User: The target is a dynein light chain from Oligohymenophorea: MENKDDRNKISVKGLDMTTDMEADAYEIALKALDRFSIEKDMAQYIKNEFDRLHEKYWHCIVGKQFGSSVTHDSKHYIYFYIGEMSFLLYRFG
The starting nanobody, numbered sequentially along its chain, is: QVQLQESGGGLVQAGGSLRLSCAASERISSFKSMGWFRQAPGREREFLAQINISRGYTYYAESVKDRTTISRDNAKNTVYLEMNNLNADDTGIYFCAAADRFGVGYPGRYQYWGQGTQVTVSS

Computed backbone of the complex, before any changes:
Amino acid sequence: MENKDDRNKISVKGLDMTTDMEADAYEIALKALDRFSIEKDMAQYIKNEFDRLHEKYWHCIVGKQFGSSVTHDSKHYIYFYIGEMSFLLYRFG
Amino acid sequence: QVQLQESGGGLVQAGGSLRLSCAASERISSFKSMGWFRQAPGREREFLAQINISRGYTYYAESVKDRTTISRDNAKNTVYLEMNNLNADDTGIYFCAAADRFGVGYPGRYQYWGQGTQVTVSS
Repeated sequence: MENKDDRNKISVKGLDMTTDMEADAYEIALKALDRFSIEKDMAQYIKNEFDRLHEKYWHCIVGKQFGSSVTHDSKHYIYFYIGEMSFLLYRFG
Repeated sequence: QVQLQESGGGLVQAGGSLRLSCAASERISSFKSMGWFRQAPGREREFLAQINISRGYTYYAESVKDRTTISRDNAKNTVYLEMNNLNADDTGIYFCAAADRFGVGYPGRYQYWGQGTQVTVSS
């Protein structure tokens, strides 16, 4: 059921984030997809980059199907898809 | 001196389609992303779609994603916007923009803008 257009589409499902952080989230997630094939490695890369660029501590989950419920700091949450891969990225603590 | 030139605007019947082109004065591969915006009189500029030039990743405004396609042709230095099932709310000036980063839906992240092309949807 895969479509080339769908594989390239970025879709936002939840957003509470500044414009600069939002743009970084997409750019870094795309770099993760380019560099890694294992979801855990993508998540670690994204989390580490956000810790470096935007005050610690960030958490990242990458996968094709998962449910989540998290507490997050105000303006530090995004949940989005690139194609079928979903990305949860947030800061708490 | 980057220049972007939109074309393909004009009068369109309701229920019809538009296909806009944006030609760049230099290779589009020199940009990170390109996108389309529109502005109706008295309203703020509205994001429609963005494409990452190197990999083709696309990002659409929710309000138009089901009837809108952005694409690029690197050989022609051109980015396209197709929009179907037009209605009167689609009337406005359509702008092409380019950025050296992901612009996303935020006009302030785009460094280069075309002058716009008028699209008018008639009943």

Expert: Every structure and outcome here is predicted, and none is measured.

User: In the first round, does lysine in place of the binder's Thr58 retain, exceed or fall short of the starting binding?

Expert: Predicted binding falls short. Thr58, in CDR2, makes backbone hydrogen bonds with target Asn8 and Ile10, while the lysine variant has no reliable placement. Threonine's preference for an extended backbone may support that pairing.

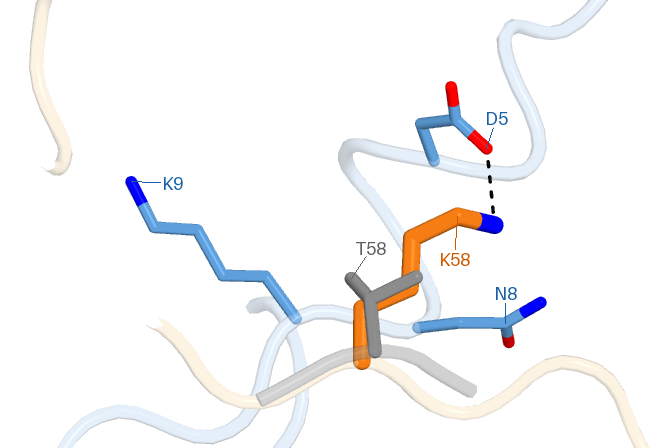
Lysine in place of Thr58 near target Asn8 and Lys9, with the old side chain gray, the new one orange and target residues blue. Here and below, any dashes link polar atoms that lie close in one sampled model; only those that persist from model to model count as bonds in the text.

User: Does tyrosine in place of Val104 strengthen or weaken the complex?

Expert: It is predicted to weaken it. This CDR3 valine rests against Ala23 and Tyr26 on the target's helix. Tyrosine yields no dependable pose, perhaps because its ring is too large.

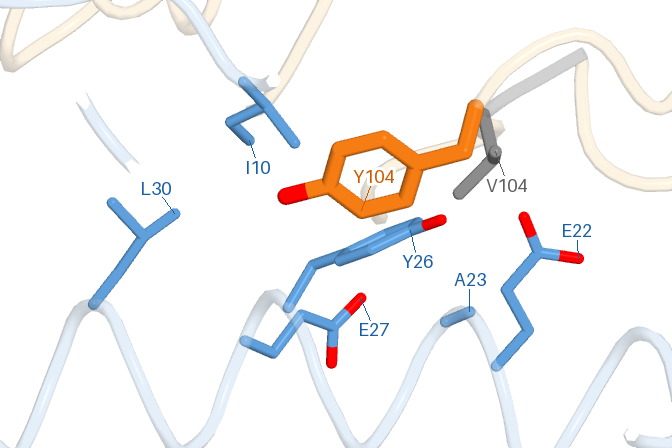
Tyrosine in place of Val104, with target Ala23 and Tyr26.

User: My colleague thinks alanine in place of Tyr57 binds more poorly. Is that true?

Expert: No, predicted binding is stronger, and this becomes the parent sequence. The CDR2 tyrosine touches target Asn8, Leu30 and Ile82; alanine keeps only Leu30. However, binder Arg55 gains a backbone hydrogen bond to Asn8 and packing against Leu30, suggesting that a small residue lets the loop settle.

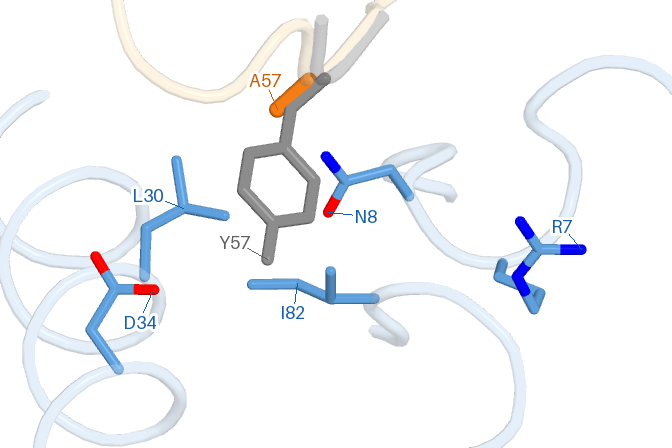
Alanine in place of Tyr57, with target Asn8, Leu30 and Ile82.

User: How would histidine in place of Ala57 change engagement?

Expert: It greatly weakens modelled engagement. Alanine sits against target Leu30, whereas histidine leaves the pose uncertain. Restoring a ring probably crowds the loop.

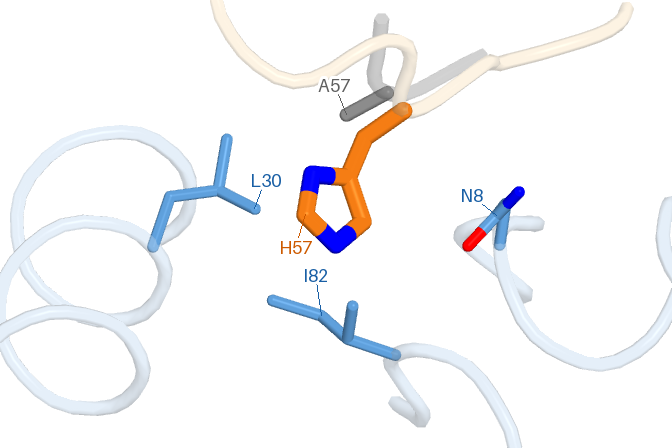
Histidine in place of Ala57, with target Asn8 and Leu30.

User: Tell me whether methionine in place of Tyr59 affects binding.

Expert: It seems to: predicted binding improves, so methionine stays. This CDR2 position keeps target Ile10 and trades Val12 for Tyr26, and binder Ala57 now reaches Ile10 too. A flexible, nonpolar chain may fit better between the target's strand and helix, despite some lost packing on target Glu22 and Asp34.

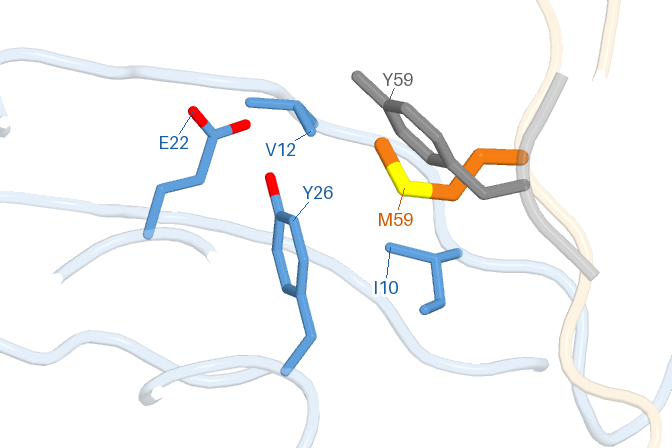
Methionine in place of Tyr59, with target Ile10, Val12 and Tyr26.

User: With serine in place of Arg55, tyrosine in place of Phe102 and isoleucine in place of Tyr106, does binding go down?

Expert: Yes, sharply, in the prediction. In CDR2, serine gives up the salt bridge to target Asp34 and the backbone bond to Asn8. In CDR3, Tyr102 gains target Ala23 but loses Glu27 and Leu30, and Ile106 cannot hydrogen-bond to target Glu22. No one mutation can be blamed.

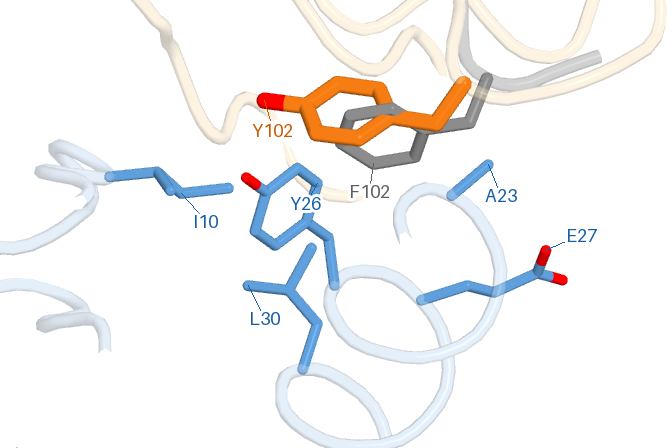
Tyrosine in place of Phe102, with target Ala23, Glu27 and Leu30.

User: Does tyrosine in place of Phe102 alone retain, exceed or fall short of the parent sequence's binding?

Expert: It is predicted to fall short. Phenylalanine contacts target Ile10, Tyr26, Glu27 and Leu30; tyrosine keeps just Tyr26 and Leu30. With these neighbors, the added hydroxyl may displace the ring from a largely nonpolar patch.

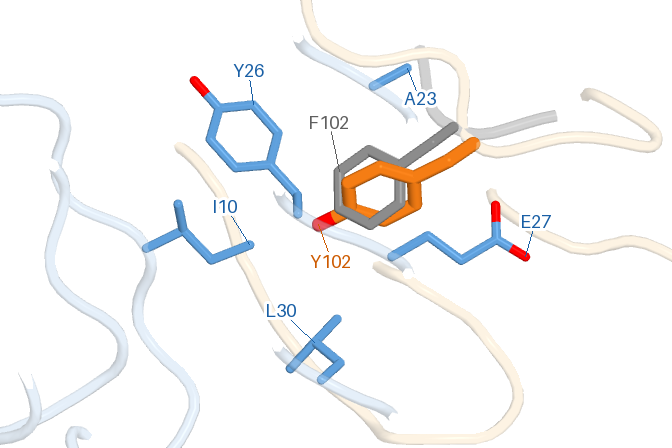
Tyrosine in place of Phe102, with target Ile10, Tyr26, Glu27 and Leu30.

User: With Met59 now present, does histidine in place of Ala57 strengthen or weaken the complex?

Expert: Again it greatly weakens the modelled complex. Histidine adds target Asn8 to alanine's contacts, but binder Val104 leaves target Tyr26 and binder Tyr106 loses its bond to Glu22. Binder Arg101 takes over target Glu27 from binder Lys32. The ring seems to disturb distant contacts.

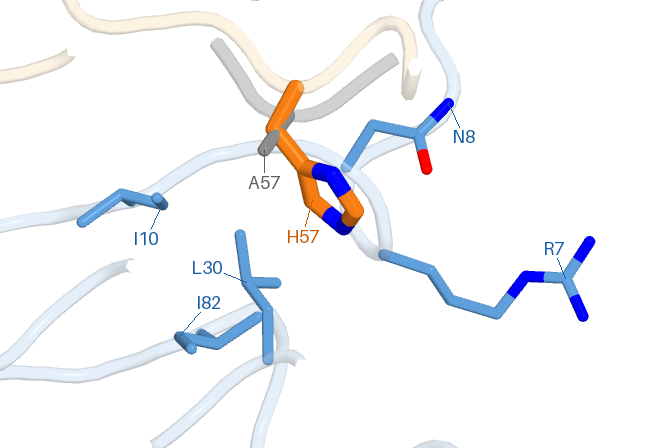
Histidine in place of Ala57, with target Asn8, Ile10 and Leu30.

User: Is my colleague right that glycine in place of Arg55 binds more poorly?

Expert: No, it is predicted to bind more strongly and is carried forward. The backbone bond to target Asn8 survives, while the Asp34 salt bridge and Leu30 packing disappear. The contacts don't explain the gain, but the salt bridge looks dispensable.

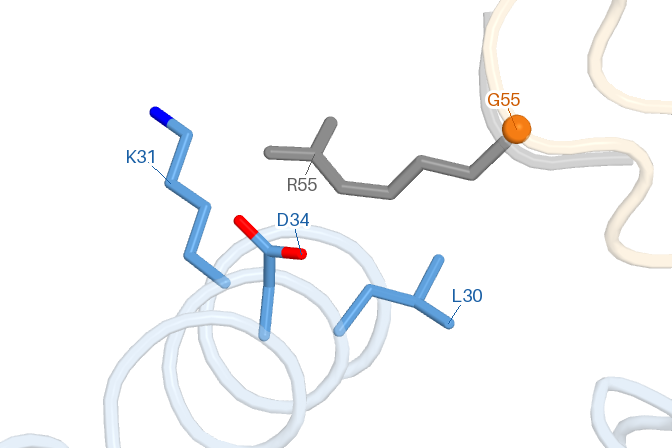
Glycine in place of Arg55, with target Leu30 and Asp34.

User: How would tyrosine in place of Asn52, tryptophan in place of Gly55 and serine in place of Gly108 change engagement?

Expert: They strengthen predicted engagement, and all join the parent sequence. In CDR2, Asn52 only grazes target Leu30, whereas tyrosine packs against Ile10. Trp55 keeps the Asn8 bond, covers target Leu30 and Lys31, and hydrogen-bonds to Asp34. CDR3 position 108 makes no lasting contact either way. The added aromatic surface plausibly helps, though this round isolates nothing.

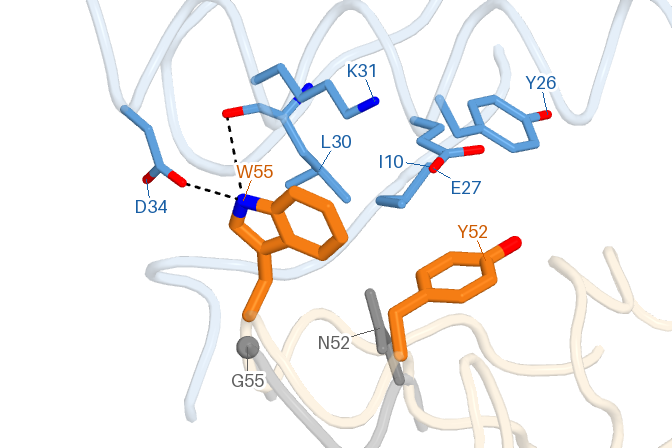
Tryptophan in place of Gly55 and tyrosine in place of Asn52, with target Ile10, Leu30, Lys31 and Asp34.

User: Tell me whether valine in place of Tyr52 with phenylalanine in place of Tyr106 affects binding.

Expert: It seems to: predicted binding weakens greatly, and the pose shifts. Valine loses target Ile10. Phenylalanine adds packing on target Ala23 and Tyr26 but lacks the hydroxyl that bonds to Glu22. Binder Trp55 also loses its Asn8 bond. Either mutation could drive the shift.

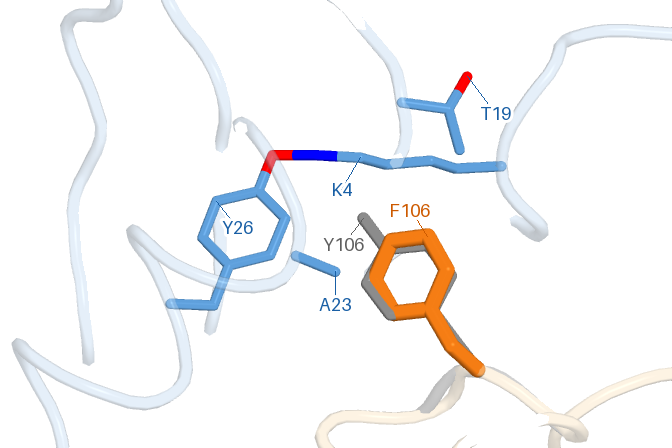
Phenylalanine in place of Tyr106, with target Thr19, Ala23 and Tyr26 and the old binder laid onto the new pose.

User: After isoleucine in place of Ala57 and valine in place of Phe102, does binding go down?

Expert: Yes, predicted binding drops. Isoleucine reaches no target residue that alanine doesn't, valine loses target Tyr26 and Leu30, and binder Trp55 loses its Asn8 bond. Crowding at 57, reduced coverage at 102, or both could be responsible.

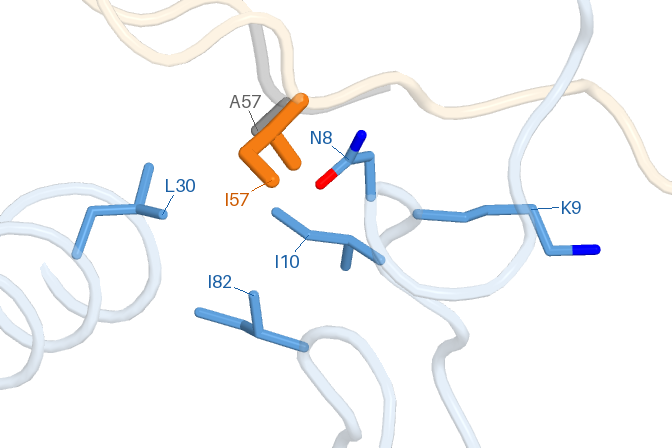
Isoleucine in place of Ala57, with target Asn8, Ile10 and Leu30.

User: Does glutamate in place of Tyr52 with lysine in place of Arg109 retain, exceed or fall short of the parent sequence's binding?

Expert: Modelled binding falls short. In CDR3, lysine preserves the salt bridge to target Asp20 and adds a hydrogen bond to Thr19. Glutamate loses target Ile10 and only brushes Leu30. A charge beside these nonpolar residues is the likelier cost, though neither mutation is tested alone.

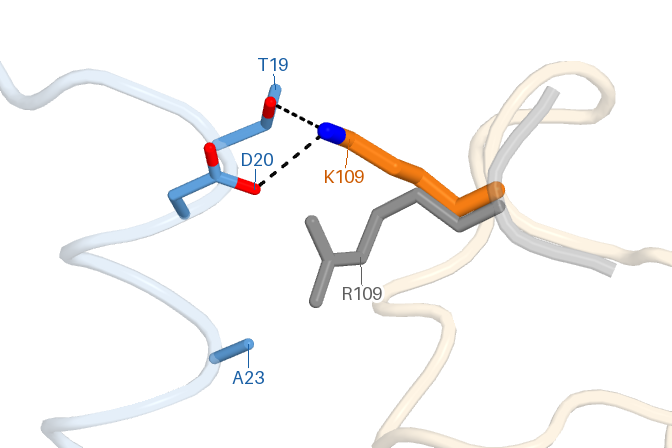
Lysine in place of Arg109, with target Thr19 and Asp20.

User: Do phenylalanine in place of Trp55, isoleucine in place of Ala57 and isoleucine in place of Arg109 strengthen or weaken the complex?

Expert: They are predicted to weaken it greatly. Phe55 loses the hydrogen bonds to target Asn8 and Asp34, while Ile57 adds contact with target Lys9. Ile109 touches target Thr19 but cannot pair with Asp20, which binder Arg101 picks up. The added nonpolar contacts apparently don't repay the lost polar ones.

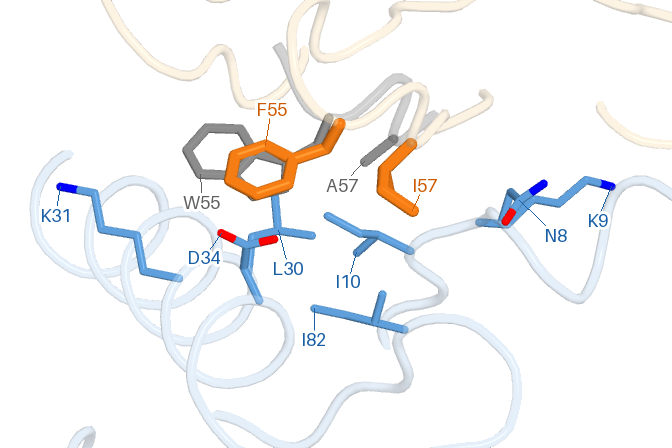
Isoleucine in place of Ala57 and phenylalanine in place of Trp55, with target Asn8, Lys9, Leu30 and Asp34.

User: My colleague expects poorer binding from glycine in place of Trp55 with tyrosine in place of Met59. Do you agree?

Expert: Yes, the prediction agrees. Glycine keeps the bond to target Asn8 but gives up Leu30, Lys31 and Asp34. Tyrosine swaps target Tyr26 back for Val12. That fits methionine's earlier advantage, though the two effects aren't separated.

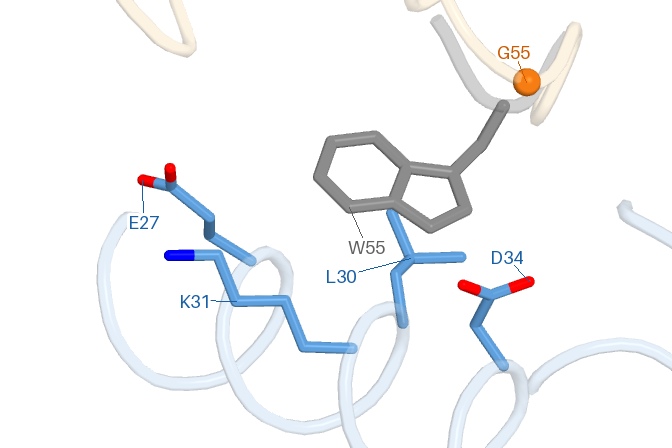
Glycine in place of Trp55, with target Leu30, Lys31 and Asp34.

User: How would tyrosine in place of Phe102 with serine in place of Tyr106 change engagement?

Expert: Predicted engagement strengthens, and both are kept. Tyr102 retains only target Glu27, Ser106 lets go of Thr19 and Glu22, and binder Lys32 loses its salt bridge. Meanwhile binder Tyr52 spreads onto target Tyr26 and Leu30, and Trp55 onto Glu27. CDR2 may be taking over that surface, which could explain why Tyr102 is tolerated here after faring worse earlier.

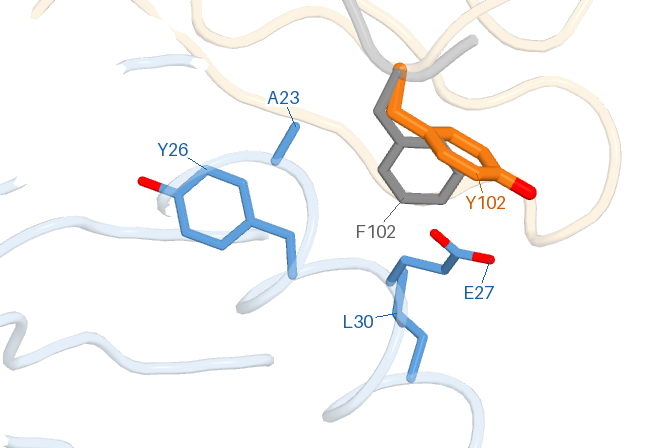
Tyrosine in place of Phe102, with target Ala23, Tyr26, Glu27 and Leu30.

User: Tell me whether glutamate in place of Trp55 affects binding.

Expert: It doesn't appear to: predicted binding is comparable, and tryptophan stays. Glutamate keeps the backbone bond to target Asn8 and the Leu30 contact, but loses Glu27, Lys31 and Asp34. Tryptophan's extra contacts therefore seem to add little here.

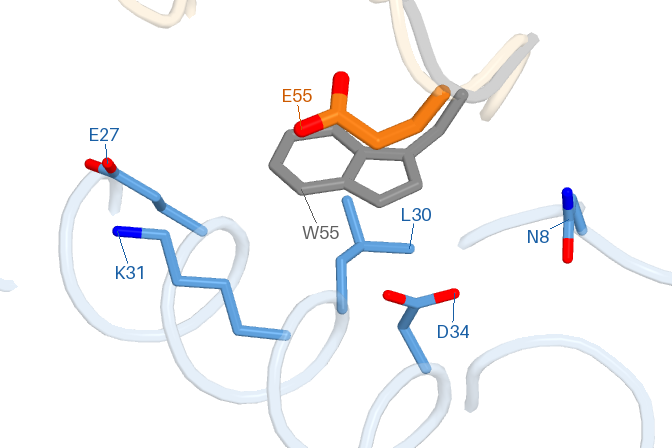
Glutamate in place of Trp55, with target Asn8, Glu27, Leu30, Lys31 and Asp34.

User: Which design is best overall?

Expert: This one, with a confidently modelled interface and far better predicted binding than the start: QVQLQESGGGLVQAGGSLRLSCAASERISSFKSMGWFRQAPGREREFLAQIYISWGATMYAESVKDRTTISRDNAKNTVYLEMNNLNADDTGIYFCAAADRYGVGSPSRYQYWGQGTQVTVSS

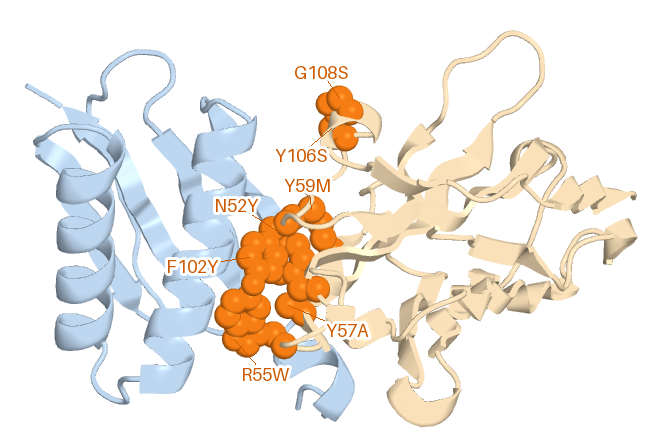
The final complex, target pale blue and binder pale orange, with side chains that differ from the start as orange spheres.

User: What does this target want from a binder?

Expert: The predictions favor a CDR2 whose backbone pairs with target Asn8 and Ile10 through Thr58, and whose side chains cover target Ile10, Tyr26 and Leu30. That means an aromatic at binder position 52, tiny alanine at 57 and flexible methionine at 59. Position 55 accepts varied side chains, and the favored ones all keep its backbone bond to Asn8.

In CDR3, they favor compact Val104 against the target's helix and a positive charge at 109 facing target Asp20, though that charge is never tested alone. The best choices at 102 and 106 seem to depend on their neighbors.

They disfavor rings at 57, lysine at 58 and tyrosine at 104, and, less certainly, valine or glutamate at 52 and isoleucine at 57.